# Reviewing a nanobody design against FliL

The target, the flagellar protein FliL from Nitrincola: MKLRLLLGLALILCVGQAQAQEYPGYVELKPFTTNFGQVQSGPLRFVKAEVTLQVAENGSRLDVDKHLPHIRNELVFLFLEQGERDLSTIESQSLLAQKALNSVQRLLIEETGAPQISDLFFTSLVAQ

The starting binder, a 112-residue nanobody: EVQLVESGGGLVQAGGSLRLSCVASGIDVSSGFMAWYRQPPGNERDWVATIGFGITREADSVKGRFTVSRDNAKNTLYLQMNSLEPEDTATYYCWDFNSDIWGQGTLVTVSS

Predicted starting complex, target first:
């Protein structure tokens, strides 16, 4: 009788920790297209972005999923601040990914109390 | 091996101030995100403030009254609490995001 109760407690604890360990998590945003640039003179320019978020080891996938619309909107506003040079090279795209990571972490901290993600990747970033 | 030890809690009258400290060992307070949470009596733990990588954020309920900061030389996280209200009565916890380690908490009681 007593041994069966101890085994039950141990199993519950193991399941909880295994679940956290099994979810290192990548979350892909639905691909989106938006204008870029702060100045509205000349032809419209736009970028098609495919973005992947890496959920931090101790982050909540659920909290990231709940806020995907806000995250996408944050990235749209970030792109409106970018010029052609900010999208033109691998180096400038890497700096932009760091800016995007910081912006999304700030949003998630304000909404959830924690940054939830550890990295952000542009898996595709094509200006037209 | 990560340990967080809070201190600075106590009894204070409404309108008063307190400064909470969280001394860390086994981690560097400057290397990641850390936060303050609080648990009012009989309630769930609520987020208070988070700091890391040049980012600070405070919950709306404490914005303008509470400030999170850190001292890297002392490996210590701080919460400066001003204009305290009875609703701020809670046990305050320090938390390290990367390690998911909590401190033991420090009780703050605000009397009217």
């Amino acid at each position: 009788m007593k041994l069966r109760l101890l085994l039950g407690l141990a199993l519950i604890l193991c399941v909880g920790q295994a679940q956290a360990q099994e979810y290192p998590g990548y979350v892909e945003l639905k691909p989106f297209t938006t204008n870029f640039g702060q100045v509205q003179s000349g032809p419209l320019r736009f970028v098609k972005a495919e973005v992947t978020l890496q959920v931090a080891e101790n982050g909540s996938r659920l909290d990231v999923d709940k806020h995907l619309p806000h995250i996408r909107n944050e990235l749209v506003f970030l792109f409106l601040e970018q010029g052609e040079r900010d999208l033109s090279t691998i180096e400038s795209q890497s700096l932009l990914a760091q800016k995007a990571l910081n912006s999304v972490q700030r949003l998630l901290i304000e909404e959830t109390g924690a940054p939830q993600i550890s990295d952000l990747f542009f898996t595709s970033l094509v200006a037209q | 091996e990560v340990q967080l030890v809070e201190s600075g809690g106590g009894l204070v009258q409404a309108g008063g101030s307190l400064r909470l400290s969280c001394v860390a060992s086994g981690i560097d307070v400057s290397s990641g995100f850390m936060a303050w949470y609080r648990q009012p009596p009989g309630n769930e733990r609520d987020w208070v403030a988070t700091i890391g990588f040049g980012i600070t954020r405070e919950a709306d309920s404490v914005k303008g009254r509470f400030t999170v900061s850190r001292d890297n030389a002392k490996n210590t996280l701080y919460l400066q609490m001003n204009s305290l209200e009875p609703e701020d009565t809670a046990t305050y916890y320090c938390w390290d995001f990367n390690s998911d380690i909590w401190g033991q908490g420090t009780l703050v009681t605000v009397s009217s």

Both chains are numbered sequentially, without an antibody numbering scheme. All structures and binding effects here are computed; none is measured.

The site on FliL combines a helical face (Asn102, Gln105, Arg106, Ile109, Glu110), the following loop (Gly113 to Gln116) and a second loop (Ala56, Asn58, Gly59). The binder meets the helix with CDR2 and framework Trp47, reaches the loops with CDR3, and bridges helix and loop with Phe33 of CDR1. Each step mutates the reference, the best design so far.

## Step 1: Thr56Ile and Arg57Met

Were the binder to take on Thr56Ile and Arg57Met in CDR2, the predicted result would be a large improvement in binding. Arg57 forms a salt bridge with the target's Glu110 but also lies near its positively charged Arg106. Methionine gives up the bridge while still resting against Arg106, Ile109 and Glu110, so relief of repulsion may outweigh the lost attraction. Binder position 56 makes no lasting contact before or after, though its contribution cannot be separated.

Elsewhere in the binder, framework Tyr37 replaces Thr50 in hydrogen bonding to the target's Gly113 backbone, and Ile55 reaches the target's Ile109. Both mutations enter the reference.

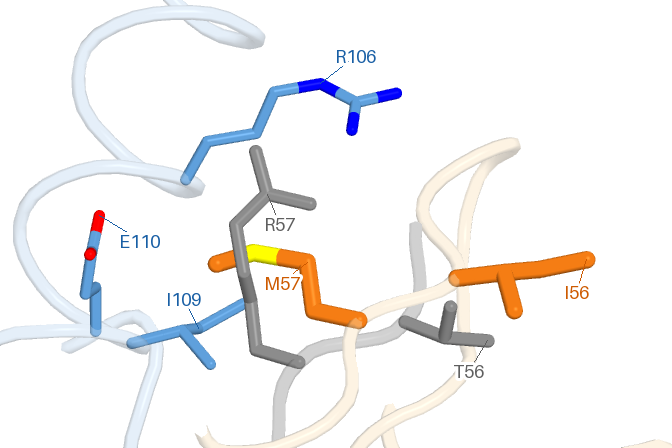
Arg57Met and Thr56Ile near the target's Arg106, Ile109 and Glu110, with old side chains gray, new ones orange and target residues blue. Throughout, dashed lines are the polar contacts of just the one model drawn; only those that persist from model to model count as bonds in the text.

## Step 2: Ile55His and Phe97Tyr

Predicted binding after Ile55His and Phe97Tyr is much reduced, with no reliable placement on the target. In the reference, Ile55 lies against the target's Asn102, Arg106 and Ile109, while Phe97 of CDR3 sits between the target's loops. Both mutations bring polar groups into nonpolar packing, which could be costly at either position. Neither is kept.

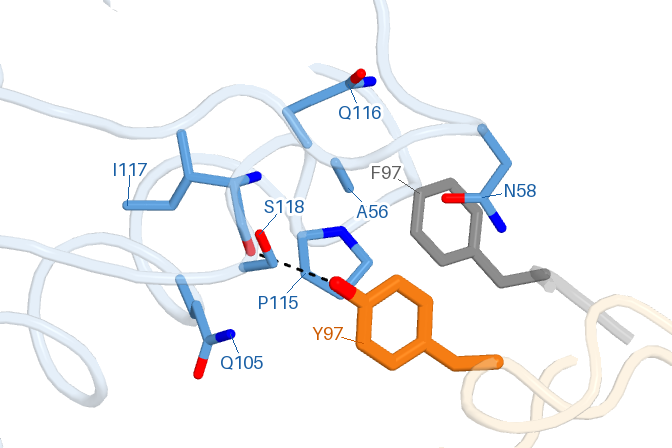
Phe97Tyr with target residues including Ala56, Asn58, Pro115 and Gln116.

## Step 3: Phe33Leu and Thr50Pro

Computationally, the binder carrying Phe33Leu and Thr50Pro binds far less favorably than the reference and finds no dependable pose. Phe33 covers the target's Gln105, Ile109 and Pro115, and Thr50 of CDR2 also meets Ile109. Leucine offers less surface than the ring, and proline may distort the binder's backbone. The reference stands.

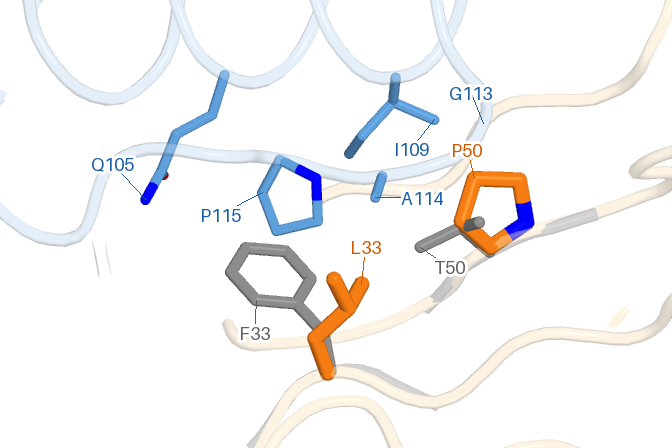
Phe33Leu and Thr50Pro laid onto the reference pose, near the target's Gln105, Ile109 and Pro115.

## Step 4: Met57Phe and Trp95Arg

With Met57Phe and Trp95Arg, the predicted result is a large loss of binding and an uncertain pose. A rigid ring may follow the target's helix less well than flexible methionine. In CDR3, arginine puts a charge where Trp95 rests on the target's nonpolar Ala114. Either could be responsible, and both are dropped.

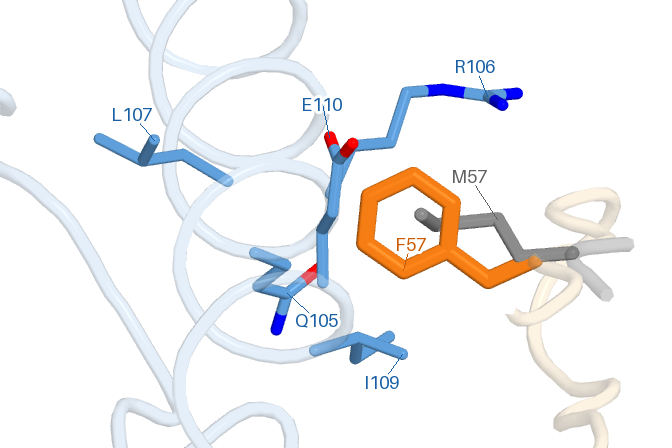
Met57Phe laid onto the reference pose, beside the target's Arg106, Ile109 and Glu110.

## Step 5: Phe33Trp and Met57Asp

After Phe33Trp and Met57Asp, modelled binding falls sharply and no clear complex emerges. Tryptophan may be too bulky for the space by the target's Ile109 and Pro115. Aspartate could attract the target's Arg106, but it could also repel Glu110, and it lacks methionine's nonpolar reach. The pair is set aside.

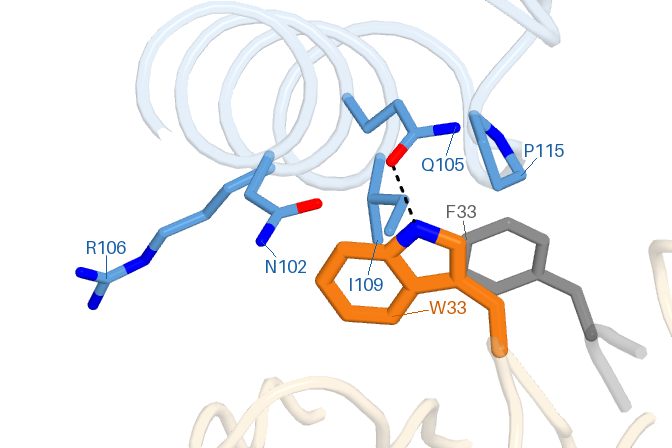
Phe33Trp with target residues including Gln105, Ile109 and Pro115.

## Step 6: Thr50Leu and Gly54Gln

The binder carrying Thr50Leu and Gly54Gln in CDR2 is computed to bind far worse, without a trustworthy pose. Leucine may crowd the target's Ile109, which the smaller threonine already reaches. Gly54 hydrogen bonds through its backbone to the target's Arg106, possibly in a conformation that glutamine adopts less easily. Neither carries forward.

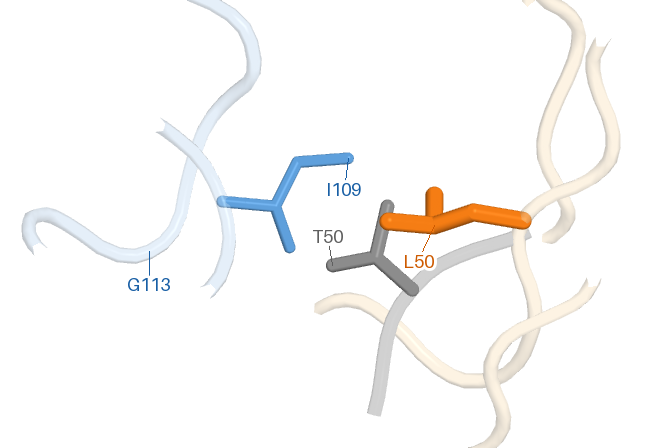
Thr50Leu beside the target's Ile109 and Gly113.

## Step 7: Ser31Ile and Met57Arg

Were the binder to take on Ser31Ile and Met57Arg, predicted binding would drop steeply and its position would become unclear. Ser31 in CDR1 has no persistent contact to lose. That makes the return of a positive charge beside the target's Arg106 the readier explanation, although Ile31 could affect the loop's shape. The reference is unchanged.

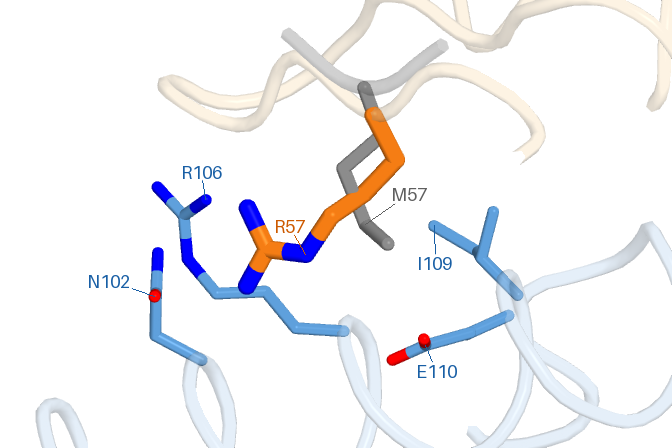
Met57Arg laid onto the reference pose, near the target's Arg106, Ile109 and Glu110.

## Step 8: Phe33Arg and Ser99Val

Predicted binding after Phe33Arg and Ser99Val is greatly reduced, again without a reliable pose. Ser99 in CDR3 only grazes the target's Asn58. Phe33 is more deeply involved, and replacing its ring with a charged group against the target's Ile109 and Pro115 is the likelier cause. Both mutations are discarded.

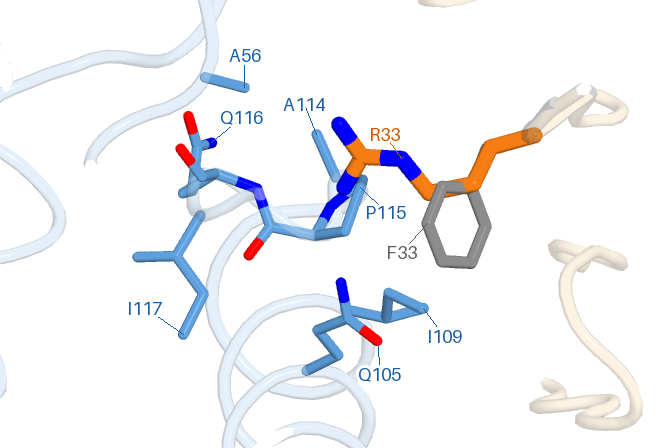
Phe33Arg laid onto the reference pose, among target residues including Gln105, Ile109 and Pro115.

## Step 9: Gly32His and Ser99Thr

Computationally, the binder carrying Gly32His and Ser99Thr compares favorably with the reference. Position 32 in CDR1 stays out of regular contact, and Thr99 brushes the target's Asn58 as serine does. The contacts do not explain the gain, though both substitutions could make their loops less flexible. This variant becomes the reference.

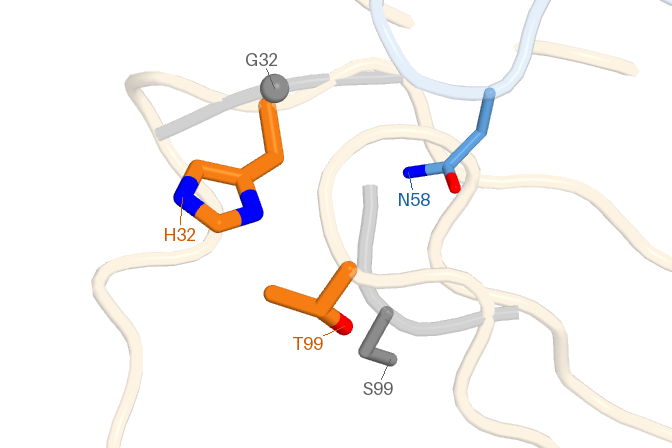
Ser99Thr and Gly32His, shown with the target's Asn58.

## Step 10: Phe33Tyr and Phe97Tyr

With Phe33Tyr and Phe97Tyr, the predicted result is a large loss of binding, in a different pose. Tyr33 leaves the target's Gln105, hydrogen bonds to the backbone of its Glu57, and lies against Asn58, Ala114 and Pro115. Tyr97 hydrogen bonds to the target's Gln116 and meets Gly113 and Ala114, but loses Ala56, Asn58, Gly59 and Pro115, including the backbone bond to Asn58.

The hydroxyls may not fit the original arrangement, and the new hydrogen bonds apparently do not repay the disrupted packing. Both phenylalanines stay.

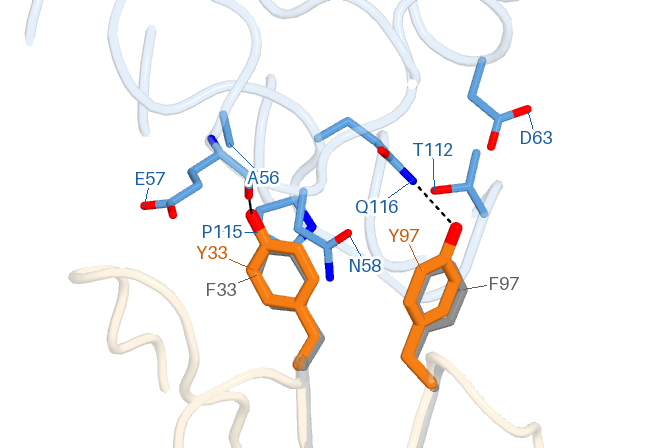
Phe97Tyr and Phe33Tyr with the old binder laid onto the new pose, near target residues including Glu57, Asn58, Pro115 and Gln116.

## Step 11: Ile55Val and Thr99Phe

After Ile55Val and Thr99Phe, modelled binding is much weaker. Valine, one carbon shorter, keeps the target's Arg106 but no longer reaches Ile109. Phe99 still only skims the target's Asn58, and the binder's Thr50 regains its hydrogen bond to the Gly113 backbone. The loss suggests that reach matters at position 55, although Phe99 may share the cost. Neither is retained.

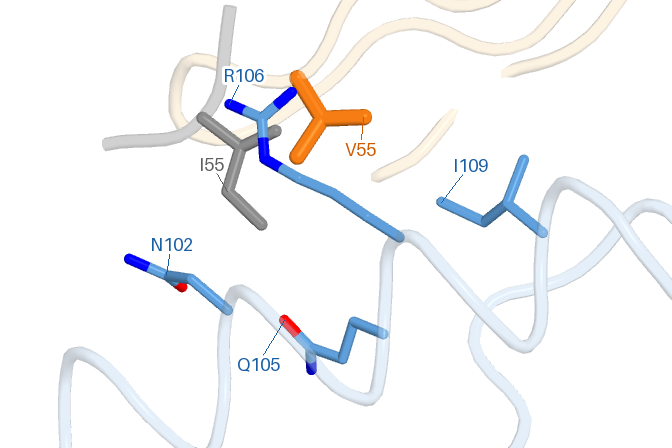
Ile55Val beside the target's Asn102, Gln105, Arg106 and Ile109.

## Step 12: Phe33Leu and Asn98Thr

The binder carrying Phe33Leu and Asn98Thr is computed to bind far less well than the reference. Leu33 holds the target's Pro115 but loses Gln105, and position 98 loses its backbone hydrogen bond to the target's Asn58. The binder's Trp95 shifts from Ala114 to Pro115, while Phe97 lets go of Gly59 and Ala114. These changes suggest that CDR3 is seated less well, and the pair is dropped.

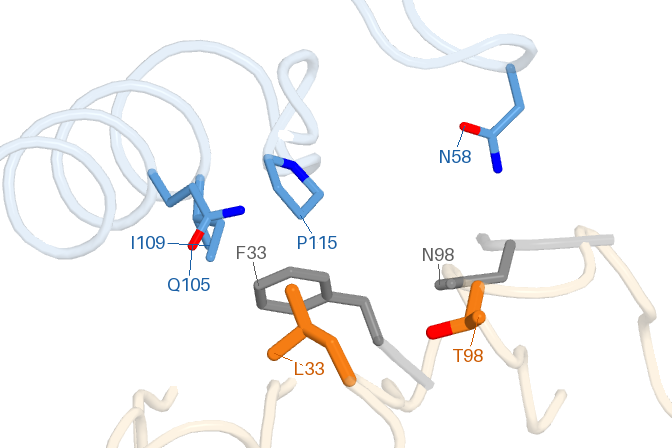
Phe33Leu and Asn98Thr with the target's Asn58, Gln105, Ile109 and Pro115.

## Step 13: Phe97Met and Thr99Ile

Were CDR3 to take on Phe97Met and Thr99Ile, the prediction would be a large loss of binding with no settled pose. Phe97 spans the target's Ala56, Asn58, Gly59 and Ala114 to Gln116, whereas Thr99 is peripheral. Methionine is nonpolar too, so the ring's broad, flat shape may be what counts. The reference holds.

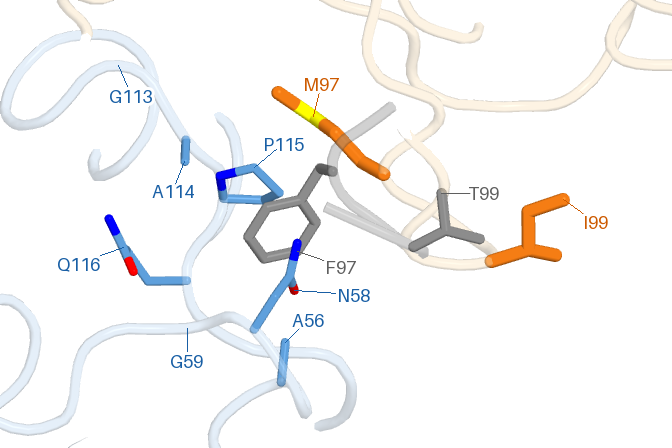
Phe97Met and Thr99Ile with target residues including Ala56, Asn58, Ala114 and Pro115.

## Step 14: Val29Ile and Phe53Pro

Predicted binding after Val29Ile and Phe53Pro is improved. Position 29 in CDR1 makes no sustained contact in either form, and position 53 in CDR2 remains at the fringe of the target's Asn102. Proline might stiffen the loop and isoleucine might fill space within the binder, but the contacts offer no explanation. Both join the reference.

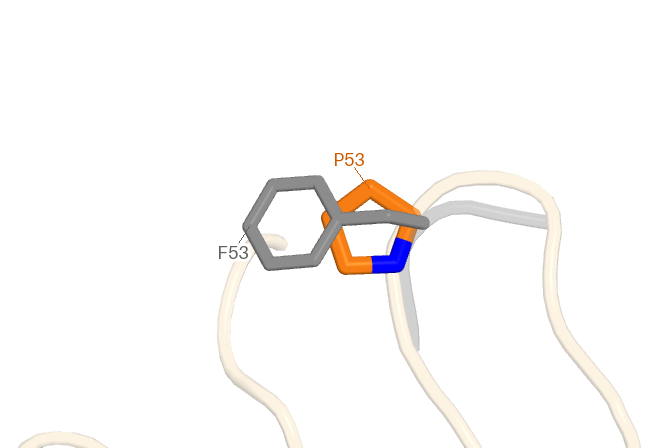
Phe53Pro, with no target residue close enough to be drawn.

## Step 15: Thr50Asn and Phe97His

Computationally, the binder carrying Thr50Asn and Phe97His binds much less favorably and cannot be placed reliably. Asparagine lacks the methyl group that threonine can offer the target's Ile109. Histidine keeps a ring between the target's loops, but a smaller, more polar one. Either may weaken the packing, and neither is adopted.

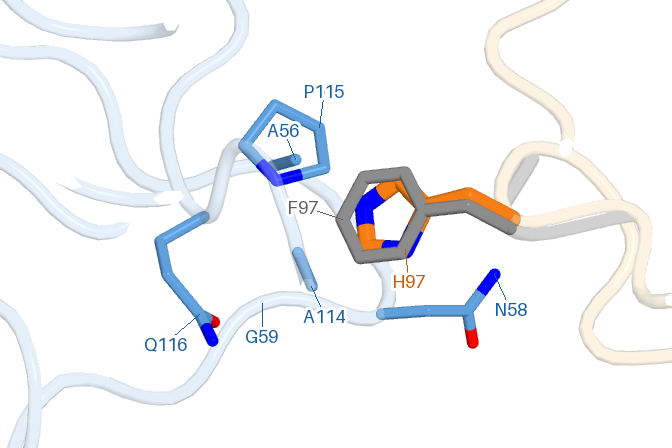
Phe97His laid onto the reference pose, among target residues including Ala56, Asn58, Ala114 and Pro115.

## Step 16: Ile56Ser and Met57Arg

With Ile56Ser and Met57Arg, the predicted result is a large loss of binding. Ser56 loses isoleucine's glancing contact with the target's Arg106. Arg57 lies against Arg106 and Ile109, restoring the clash of positive charges without recovering the Glu110 salt bridge.

The hydrogen bond to the target's Gly113 passes from Tyr37 back to Thr50. The binder's Ile55 loses Gln105, and its Asp60 no longer sits near the like-charged Glu110. The result fits the repulsion proposed in step 1 without isolating it, and the reference stands.

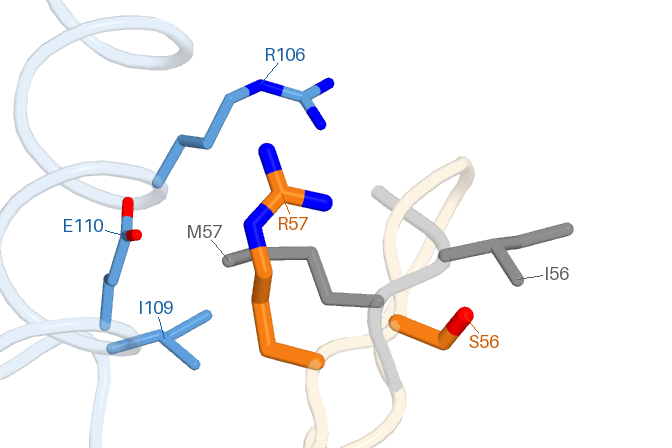
Met57Arg and Ile56Ser near the target's Arg106, Ile109 and Glu110.

## The final design

The best design overall comes from step 14: EVQLVESGGGLVQAGGSLRLSCVASGIDISSHFMAWYRQPPGNERDWVATIGPGIIMEADSVKGRFTVSRDNAKNTLYLQMNSLEPEDTATYYCWDFNTDIWGQGTLVTVSS

It carries Val29Ile, Gly32His, Phe53Pro, Thr56Ile, Arg57Met and Ser99Thr. Its predicted binding is far better than that of the starting design, and its interface is modelled with confidence. Of the mutated residues, only Met57 makes substantial contact with the target.

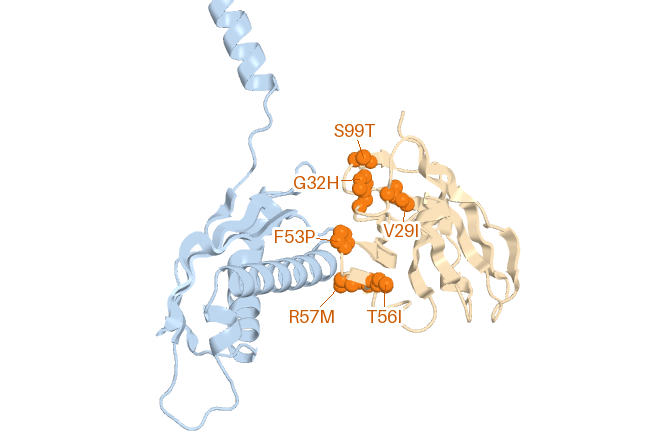
The final complex, with the target pale blue, the binder pale orange and side chains that differ from the start as orange spheres.

## What FliL wants from a binder

Along the helix, the predictions favor uncharged cover for the target's Ile109, supplied by the binder's Phe33, Trp47, Thr50, Ile55 and Met57. They lean toward compact threonine at 50, isoleucine's reach at 55, and a flexible, neutral chain at 57, between the target's oppositely charged Arg106 and Glu110.

At the loops, they favor phenylalanine at binder positions 33 and 97, both against the target's Pro115, with Trp95 on Ala114. Hydrogen bonds complete the modelled interface: Tyr37 to the target's Gly113 backbone, the Gly54 backbone to Arg106, and the backbones of Phe97 and Asn98 to Asn58.

The predictions argue against charge at binder positions 33, 57 and 95, and against changing the size or polarity of either phenylalanine. Peripheral positions appear to leave more room for change. Because every step pairs two mutations, each single-residue preference remains an inference.